Q: The target is the transmembrane protein 256 homolog from Magnoliopsida: MGNCVRSNLRDLGGRRSMDPRIWHKVAAVSGMAALGLGTYGAHVFKPENPSYKQVWQTASLYHLVHTAALVSAPSTKYPNIFGGLLTAGIVAFSGTCYMVALREDRKFSTLAPFGGFAFIAAWTTLLF

The starting nanobody, numbered sequentially along its chain, is: QVQLVESGGGLVQAGGSLRLSCAASGLTLSTYYTGWFRQAPGKEREFVAAINTYGDIHYADSVKGRFTISRDNSKNTQYLQMNSLKPEDTAVYYCAALRPNPFRPSGEFDYWGQGTQVTVSS

Predicted starting complex, target first:
């Protein structure tokens, strides 16, 4: 009797049992950042070589799409895995692509493939 | 192996026209972001014109309305029609191609031709 209560209290009361709606807040912050970065890309960012504007636009697209997916994370079977992988993907893919566009040096996108695989892993969790 | 070969450069009077060609081998231009750059003596290489796989075209402000980029996919060749040439257009013109990579986007062009000289006399 005491073993079940102790185990259940630990599972219910710890930070490990945190409300998966934290991913709504992460999505809100990411969404505001995506809008600001998209506005910057549209109105302020004027690279001489327009291929870097296309890199920025790709970063912005992936940032927005996966931010929208992040809103749904609390409704998934594995919200912390889905949300965490999406967030890692946004930082590693979109974040480094924004950096490539600003610095005009593809060295800064070394982590972009890792971000792409994090996105794939996140989407894959929805199959289970 | 990839080759881009420019042709059509030469000497022309101000106000004249030239048509540059870039024949590609080892790649299919229609699947690449392709374009033209130029480098005047003592200056850095600068963007002139580009066309992507969807047909979207971009020009440098200094050449808008005078230059036209086009692509003939059946010949795997891109063109730069240069009209109303000015002495400040004098440079070596380079054909360039950027392979799209969805996993590692880059704005850096991977393939370059050897260049063709365009000289505009006044």
């Amino acid at each position: 009797m005491g073993n079940c209560v102790r185990s259940n209290l630990r599972d219910l009361g710890g930070r490990r049992s945190m409300d998966p709606r934290i991913w709504h807040k992460v999505a809100a912050v990411s969404g505001m950042a995506a809008l600001g970065l998209g506005t910057y890309g549209a109105h302020v960012f004027k690279p001489e070589n327009p291929s870097y504007k296309q890199v920025w636009q790709t970063a912005s697209l992936y940032h927005l799409v996966h931010t929208a997916a992040l809103v749904s994370a609390p409704s998934t079977k594995y919200p912390n895995i889905f949300g965490g992988l999406l967030t890692a993907g946004i930082v590693a893919f979109s974040g480094t692509c924004y950096m490539v566009a600003l610095r005009e040096d593809r060295k800064f996108s070394t982590l972009a493939p890792f971000g792409g695989f994090a996105f794939i892993a996140a989407w894959t969790t929805l199959l289970f | 192996q990839v080759q881009l070969v420019e042709s059509g450069g030469g000497l022309v009077q101000a106000g004249g026209s030239l048509r540059l060609s870039c024949a590609a081998s080892g790649l299919t231009l229609s699947t690449y972001y392709t374009g033209w750059f130029r480098q005047a003596p003592g200056k850095e290489r600068e963007f002139v014109a580009a066309i992507n796989t969807y047909g979207d075209i971009h020009y440098a402000d200094s050449v808008k309305g005078r230059f036209t980029i086009s692509r003939d996919n059946s010949k795997n060749t891109q063109y730069l029609q240069m009209n109303s040439l000015k002495p400040e257009d004098t440079a070596v013109y380079y054909c360039a191609a950027l392979r799209p990579n969805p996993f590692r986007p880059s704005g850096e062009f991977d393939y370059w031709g050897q260049g063709t000289q365009v000289t505009v006399s006044s």

A: All structures here are computed, and each outcome reflects a predicted rating of the interface that no experiment has confirmed.

Q: What happens with H to D at position 58 and S to T at 106? H58 in CDR2 touches target P50, and S106 in CDR3 touches target R106.

A: The calculation rates this mutant about level with the start, which remains the template. Both contacts persist, and D58 adds a salt bridge to target K53. Binder R104 loses two hydrogen bonds to the target backbone, perhaps offsetting that gain.

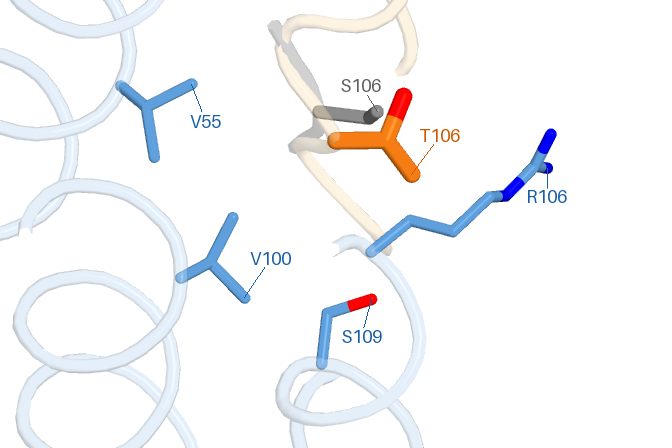
S106T near target R106 and S109, with the old side chain gray, the new one orange and the target blue. Here and below, any dashes link polar atoms that lie close in one sampled model; the text counts only contacts that most of the models share.

Q: What about Y to F at position 33? This CDR1 tyrosine rests against target S51 and Q54.

A: It is favored by the calculation and becomes the template. F33 keeps both contacts and adds target P50. Without the hydroxyl, the ring probably sits more comfortably against the nonpolar proline.

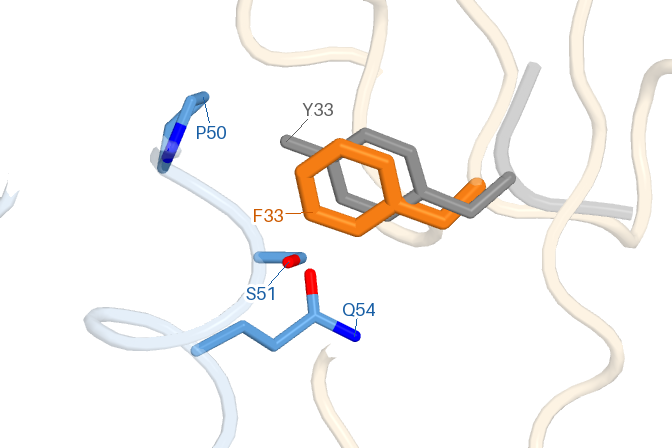
Y33F beside target P50, S51 and Q54.

Q: Next come A to L at position 50 and P to W at 102. A50 grazes target P50, while P102 grazes target Y62 and F93.

A: The mutant is inferior by the score. L50 presses on target P50 and S51, but W102 stays peripheral. Binder F33 loses the proline and binder T53 loses a hydrogen bond to target Q54, so the added bulk may displace useful neighbors.

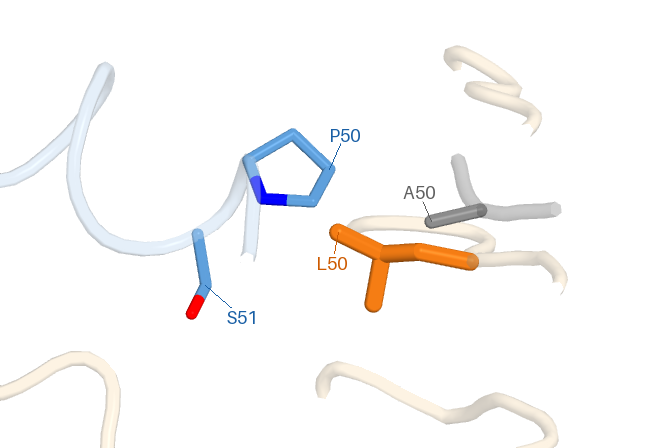
A50L beside target P50 and S51.

Q: And F back to Y at position 33, with N to T at 52? F33 covers target P50, S51 and Q54, whereas N52 only brushes Q54.

A: The calculation disfavors the pair. Y33 hydrogen-bonds to the target backbone but no longer packs against P50, T52 remains marginal, and binder T53 loses its bond to Q54. This fits the earlier preference for phenylalanine, though T52 may contribute.

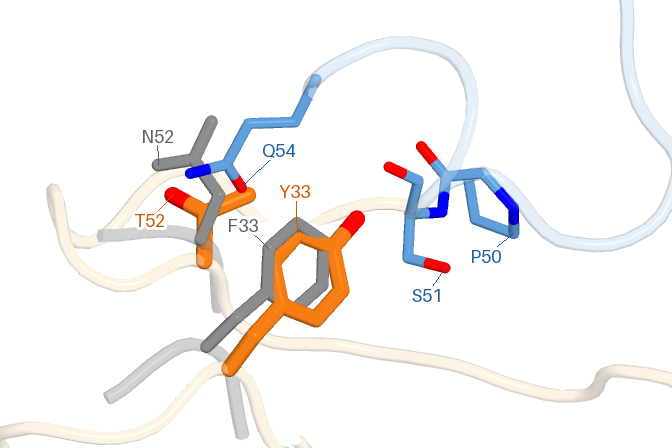
F33Y and N52T near target P50, S51 and Q54.

Q: What of L to F at position 98 and P to A at 105, both in CDR3? L98 scarcely meets target S51, while P105 nestles against target V55, F93 and C97.

A: This mutant is far inferior by the score, and no reliable bound arrangement emerges. Proline both stiffens the loop and covers a hydrophobic patch, so its loss is a plausible cause, but F98 cannot be excluded.

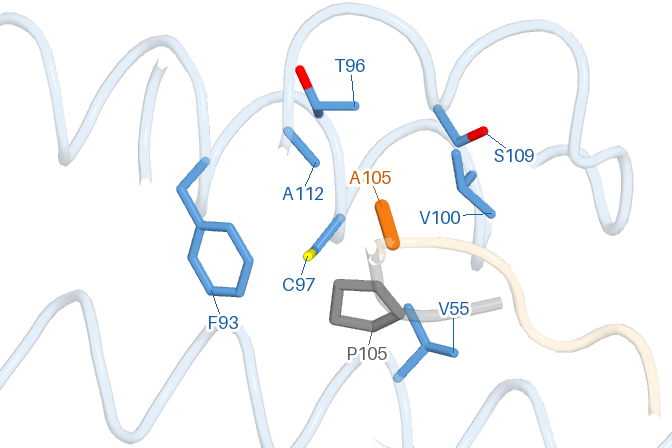
P105A with target V55, F93 and C97.

Q: Suppose F goes to S at position 103 and P to S at 105. In the starting complex, F103 lies on target P113, G116, F117 and I120, and P105 occupies the patch just described.

A: The calculation strongly disfavors this, again without a dependable placement. Two small polar residues probably substitute poorly for rings on nonpolar surface, although their effects cannot be separated.

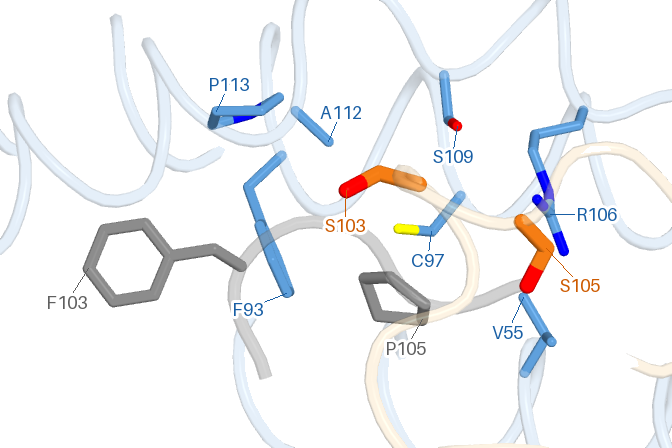
P105S and F103S, laid onto the template's pose, with target V55, F93, C97 and P113.

Q: How about Y to G at position 54 and F to Y at 109? Binder Y54 leans on target Q54, and binder F109 on target S51.

A: The result is inferior by the score. G54 makes no stable contact, and Y109 only skims target N49 and S51. Reduced packing at either site could be responsible.

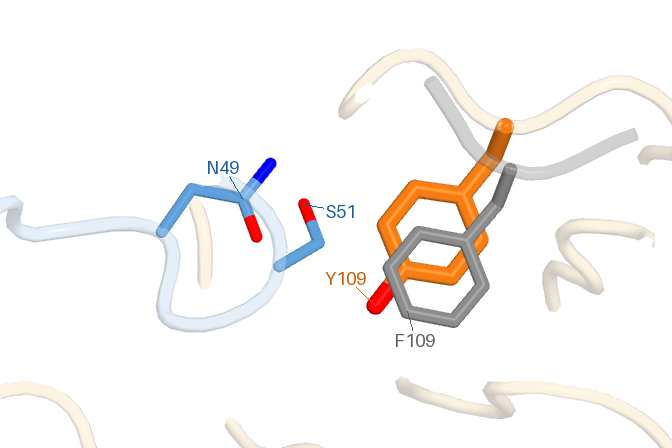
F109Y near target N49 and S51.

Q: Consider F to L at position 33 and S to H at 106. F33 contacts target P50, S51 and Q54, and S106 now hydrogen-bonds to target R106.

A: These mutations are disfavored by the calculation. L33 misses P50, H106 touches the arginine without the hydrogen bond, and binder D110 loses its salt bridge to that arginine. Either site may account for the decline.

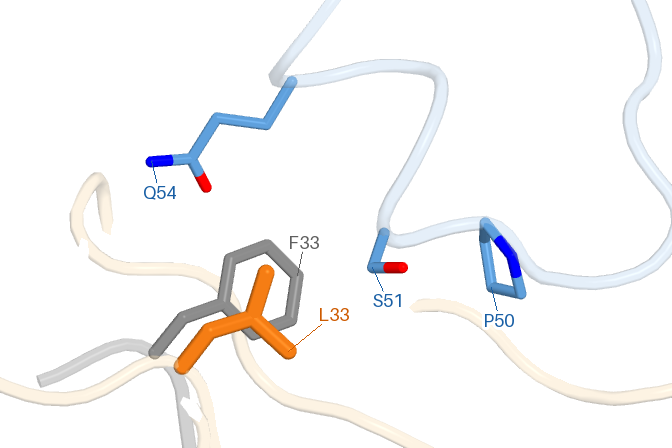
F33L beside target P50, S51 and Q54.

Q: What if F becomes Y at position 33 and R becomes F at 104? F33 has its usual three neighbors. R104 hydrogen-bonds to target S109 and the backbone of target R106, and touches P113.

A: By the score, the mutant is far inferior. Y33 again gives up packing on P50, and F104 retains only P113. The tyrosine alone carries a smaller penalty, suggesting that position 104 benefits from a side chain able to hydrogen-bond.

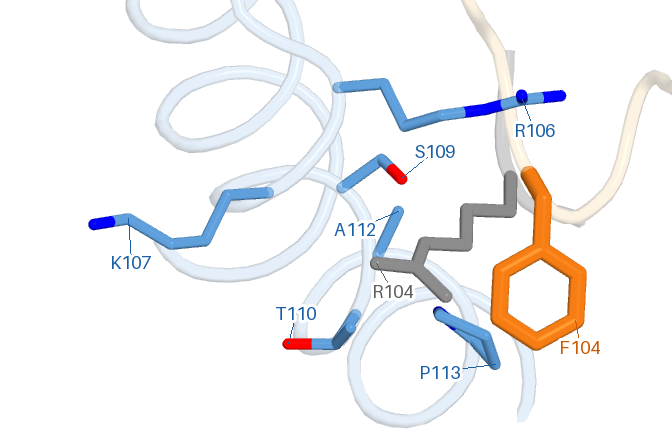
R104F with target R106, S109 and P113.

Q: And S to E at position 106 alone, replacing the serine that bonds to target R106?

A: It is heavily disfavored by the calculation, even though E106 forms a salt bridge with the arginine. The contacts do not explain the drop. A longer, charged side chain may be costly to bury here.

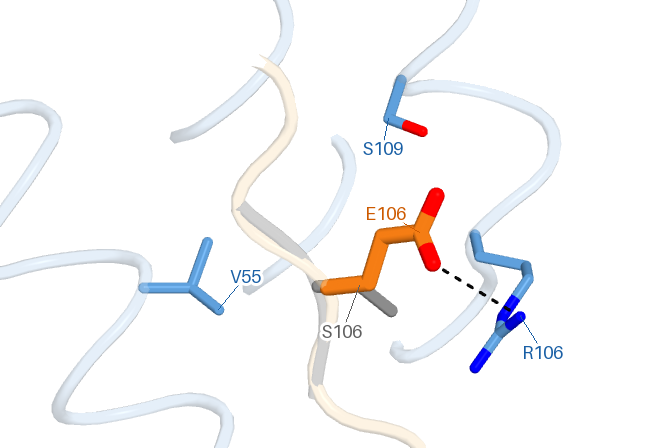
S106E with target V55, R106 and S109.

Q: What about R to Q at position 104 with S to T at 106? R104 engages target R106, S109 and P113, and S106 bonds to target R106.

A: The pair is superior by the score and becomes the template. Q104 keeps a hydrogen bond to S109 and contact with P113, while T106 rests against the arginine. Hydrogen bonds are lost overall, but removing a positive charge near target R106 may help. Neither mutation is isolated, though T106 also appeared in the earlier level result.

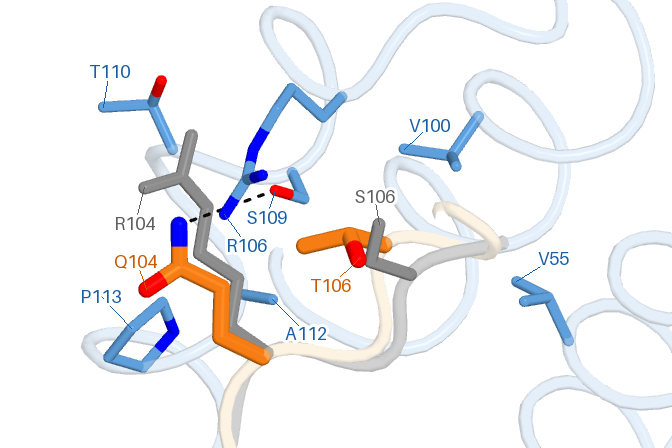
R104Q and S106T with target R106, S109 and P113.

Q: Take N to K at position 52 and P to W at 105. N52 lightly touches target Q54, and P105 sits on target V55, F93 and C97.

A: The calculation disfavors this by a wide margin. The binder shifts, with K52 reaching target P50 and W105 moving onto target S109, A112 and P113. Tryptophan may be too large for the proline's site, though the lysine could also matter.

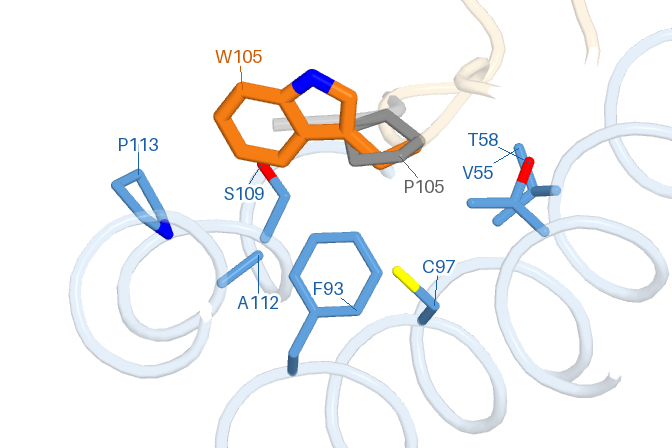
P105W with target V55, F93, C97, S109, A112 and P113.

Q: How do T to N at position 53 and E to G at 108 fare? T53 hydrogen-bonds to target Q54, and E108 forms a salt bridge with target R106.

A: Favored by the calculation, this mutant becomes the template. N53 still bonds to Q54, joined by binder N52. The G108 backbone bonds to target S51, and binder T106 and G107 gain bonds to target R106. Glycine may let the loop settle enough to repay the lost salt bridge, but the two mutations share the credit.

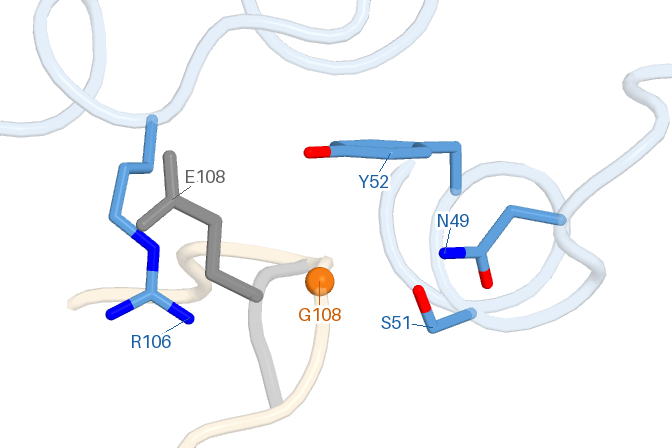
E108G with target S51 and R106.

Q: What about N to D at position 52, where the asparagine now bonds to target Q54?

A: The score is essentially unchanged, so the template stays. D52 only grazes Q54, and binder Y54 loses contact with it too. Those contacts seem dispensable.

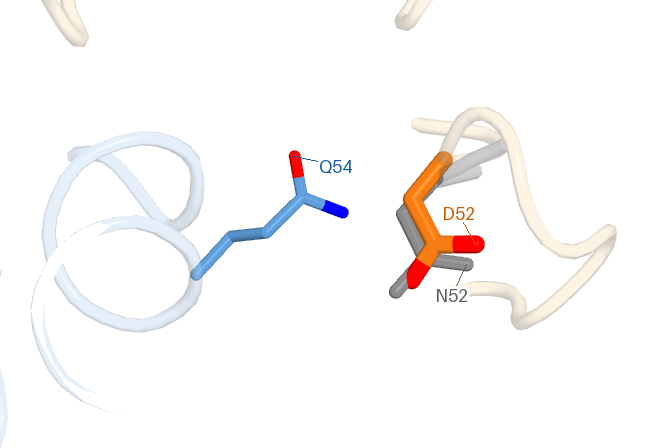
N52D beside target Q54.

Q: And F to P at position 103 with T to S at 106? F103 now only skirts target F93, A112 and P113, while T106 bonds to target R106.

A: This proves far inferior by the score. S106 keeps the bond and P103 touches target Y62, but binder Q104 loses its bond to target S109, and contacts with target Q54 dwindle. Serine served in earlier templates, so proline distorting the loop is the likelier, though unproven, explanation.

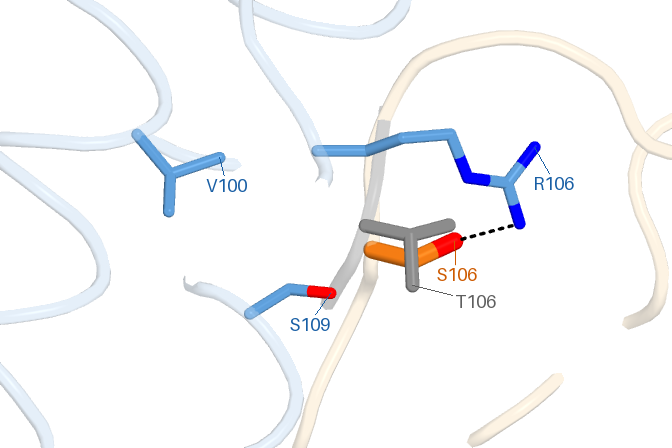
T106S with target V100, R106 and S109.

Q: What does G to M at position 107 do? The glycine's backbone hydrogen-bonds to target R106.

A: The calculation strongly disfavors it. The backbone bond survives, but binder Q104 loses target S109 and binder Y54 loses target Q54. The loop probably needs glycine's small size or flexibility here.

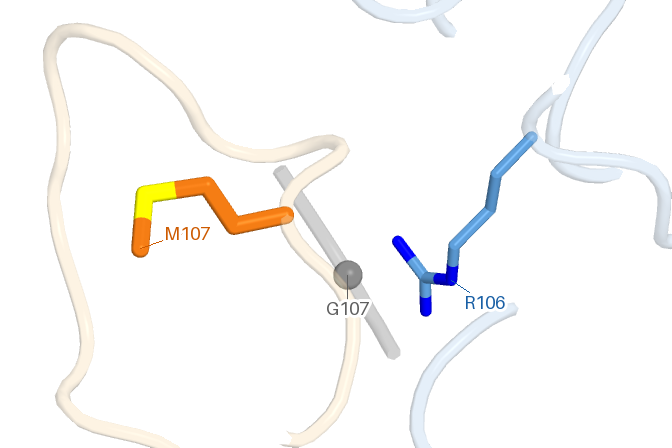
G107M near target R106, with the old binder laid onto the new pose.

Q: Which design is best overall?

A: The one carrying Y33F, T53N, R104Q, S106T and E108G, which is far superior to the start by the score and has a confidently predicted interface: QVQLVESGGGLVQAGGSLRLSCAASGLTLSTYFTGWFRQAPGKEREFVAAINNYGDIHYADSVKGRFTISRDNSKNTQYLQMNSLKPEDTAVYYCAALRPNPFQPTGGFDYWGQGTQVTVSS

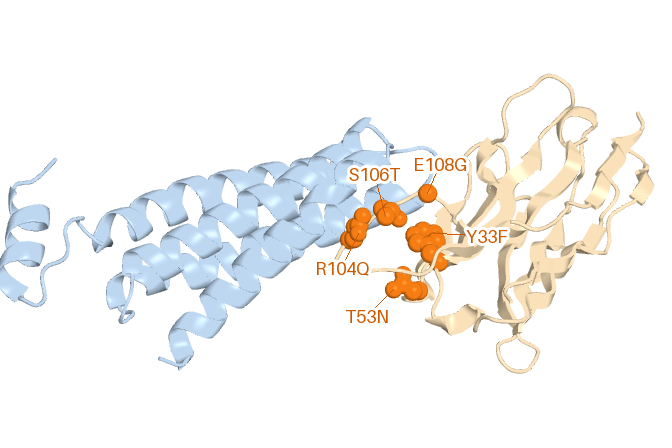
The whole final complex, with the target pale blue, the binder pale orange and the changed side chains as orange spheres.

Q: What does this target want from a binder?

A: The predictions favor phenylalanine at binder position 33 against target P50, S51 and Q54, with polar CDR2 residues such as N53 beside Q54. In CDR3 they favor proline at 105 on target V55, F93 and C97, and a hydrogen-bonding side chain at 104, preferably glutamine, toward target S109. Around target R106, they favor a small hydroxyl residue at 106, glycines at 107 and 108, and the salt bridge from binder D110.

They argue against glutamate at 106 and methionine at 107. Replacing binder F103 or P105 also looks risky, although that evidence comes from paired mutations. An extra salt bridge is no guarantee of stronger predicted binding, and a close-fitting loop appears to matter more.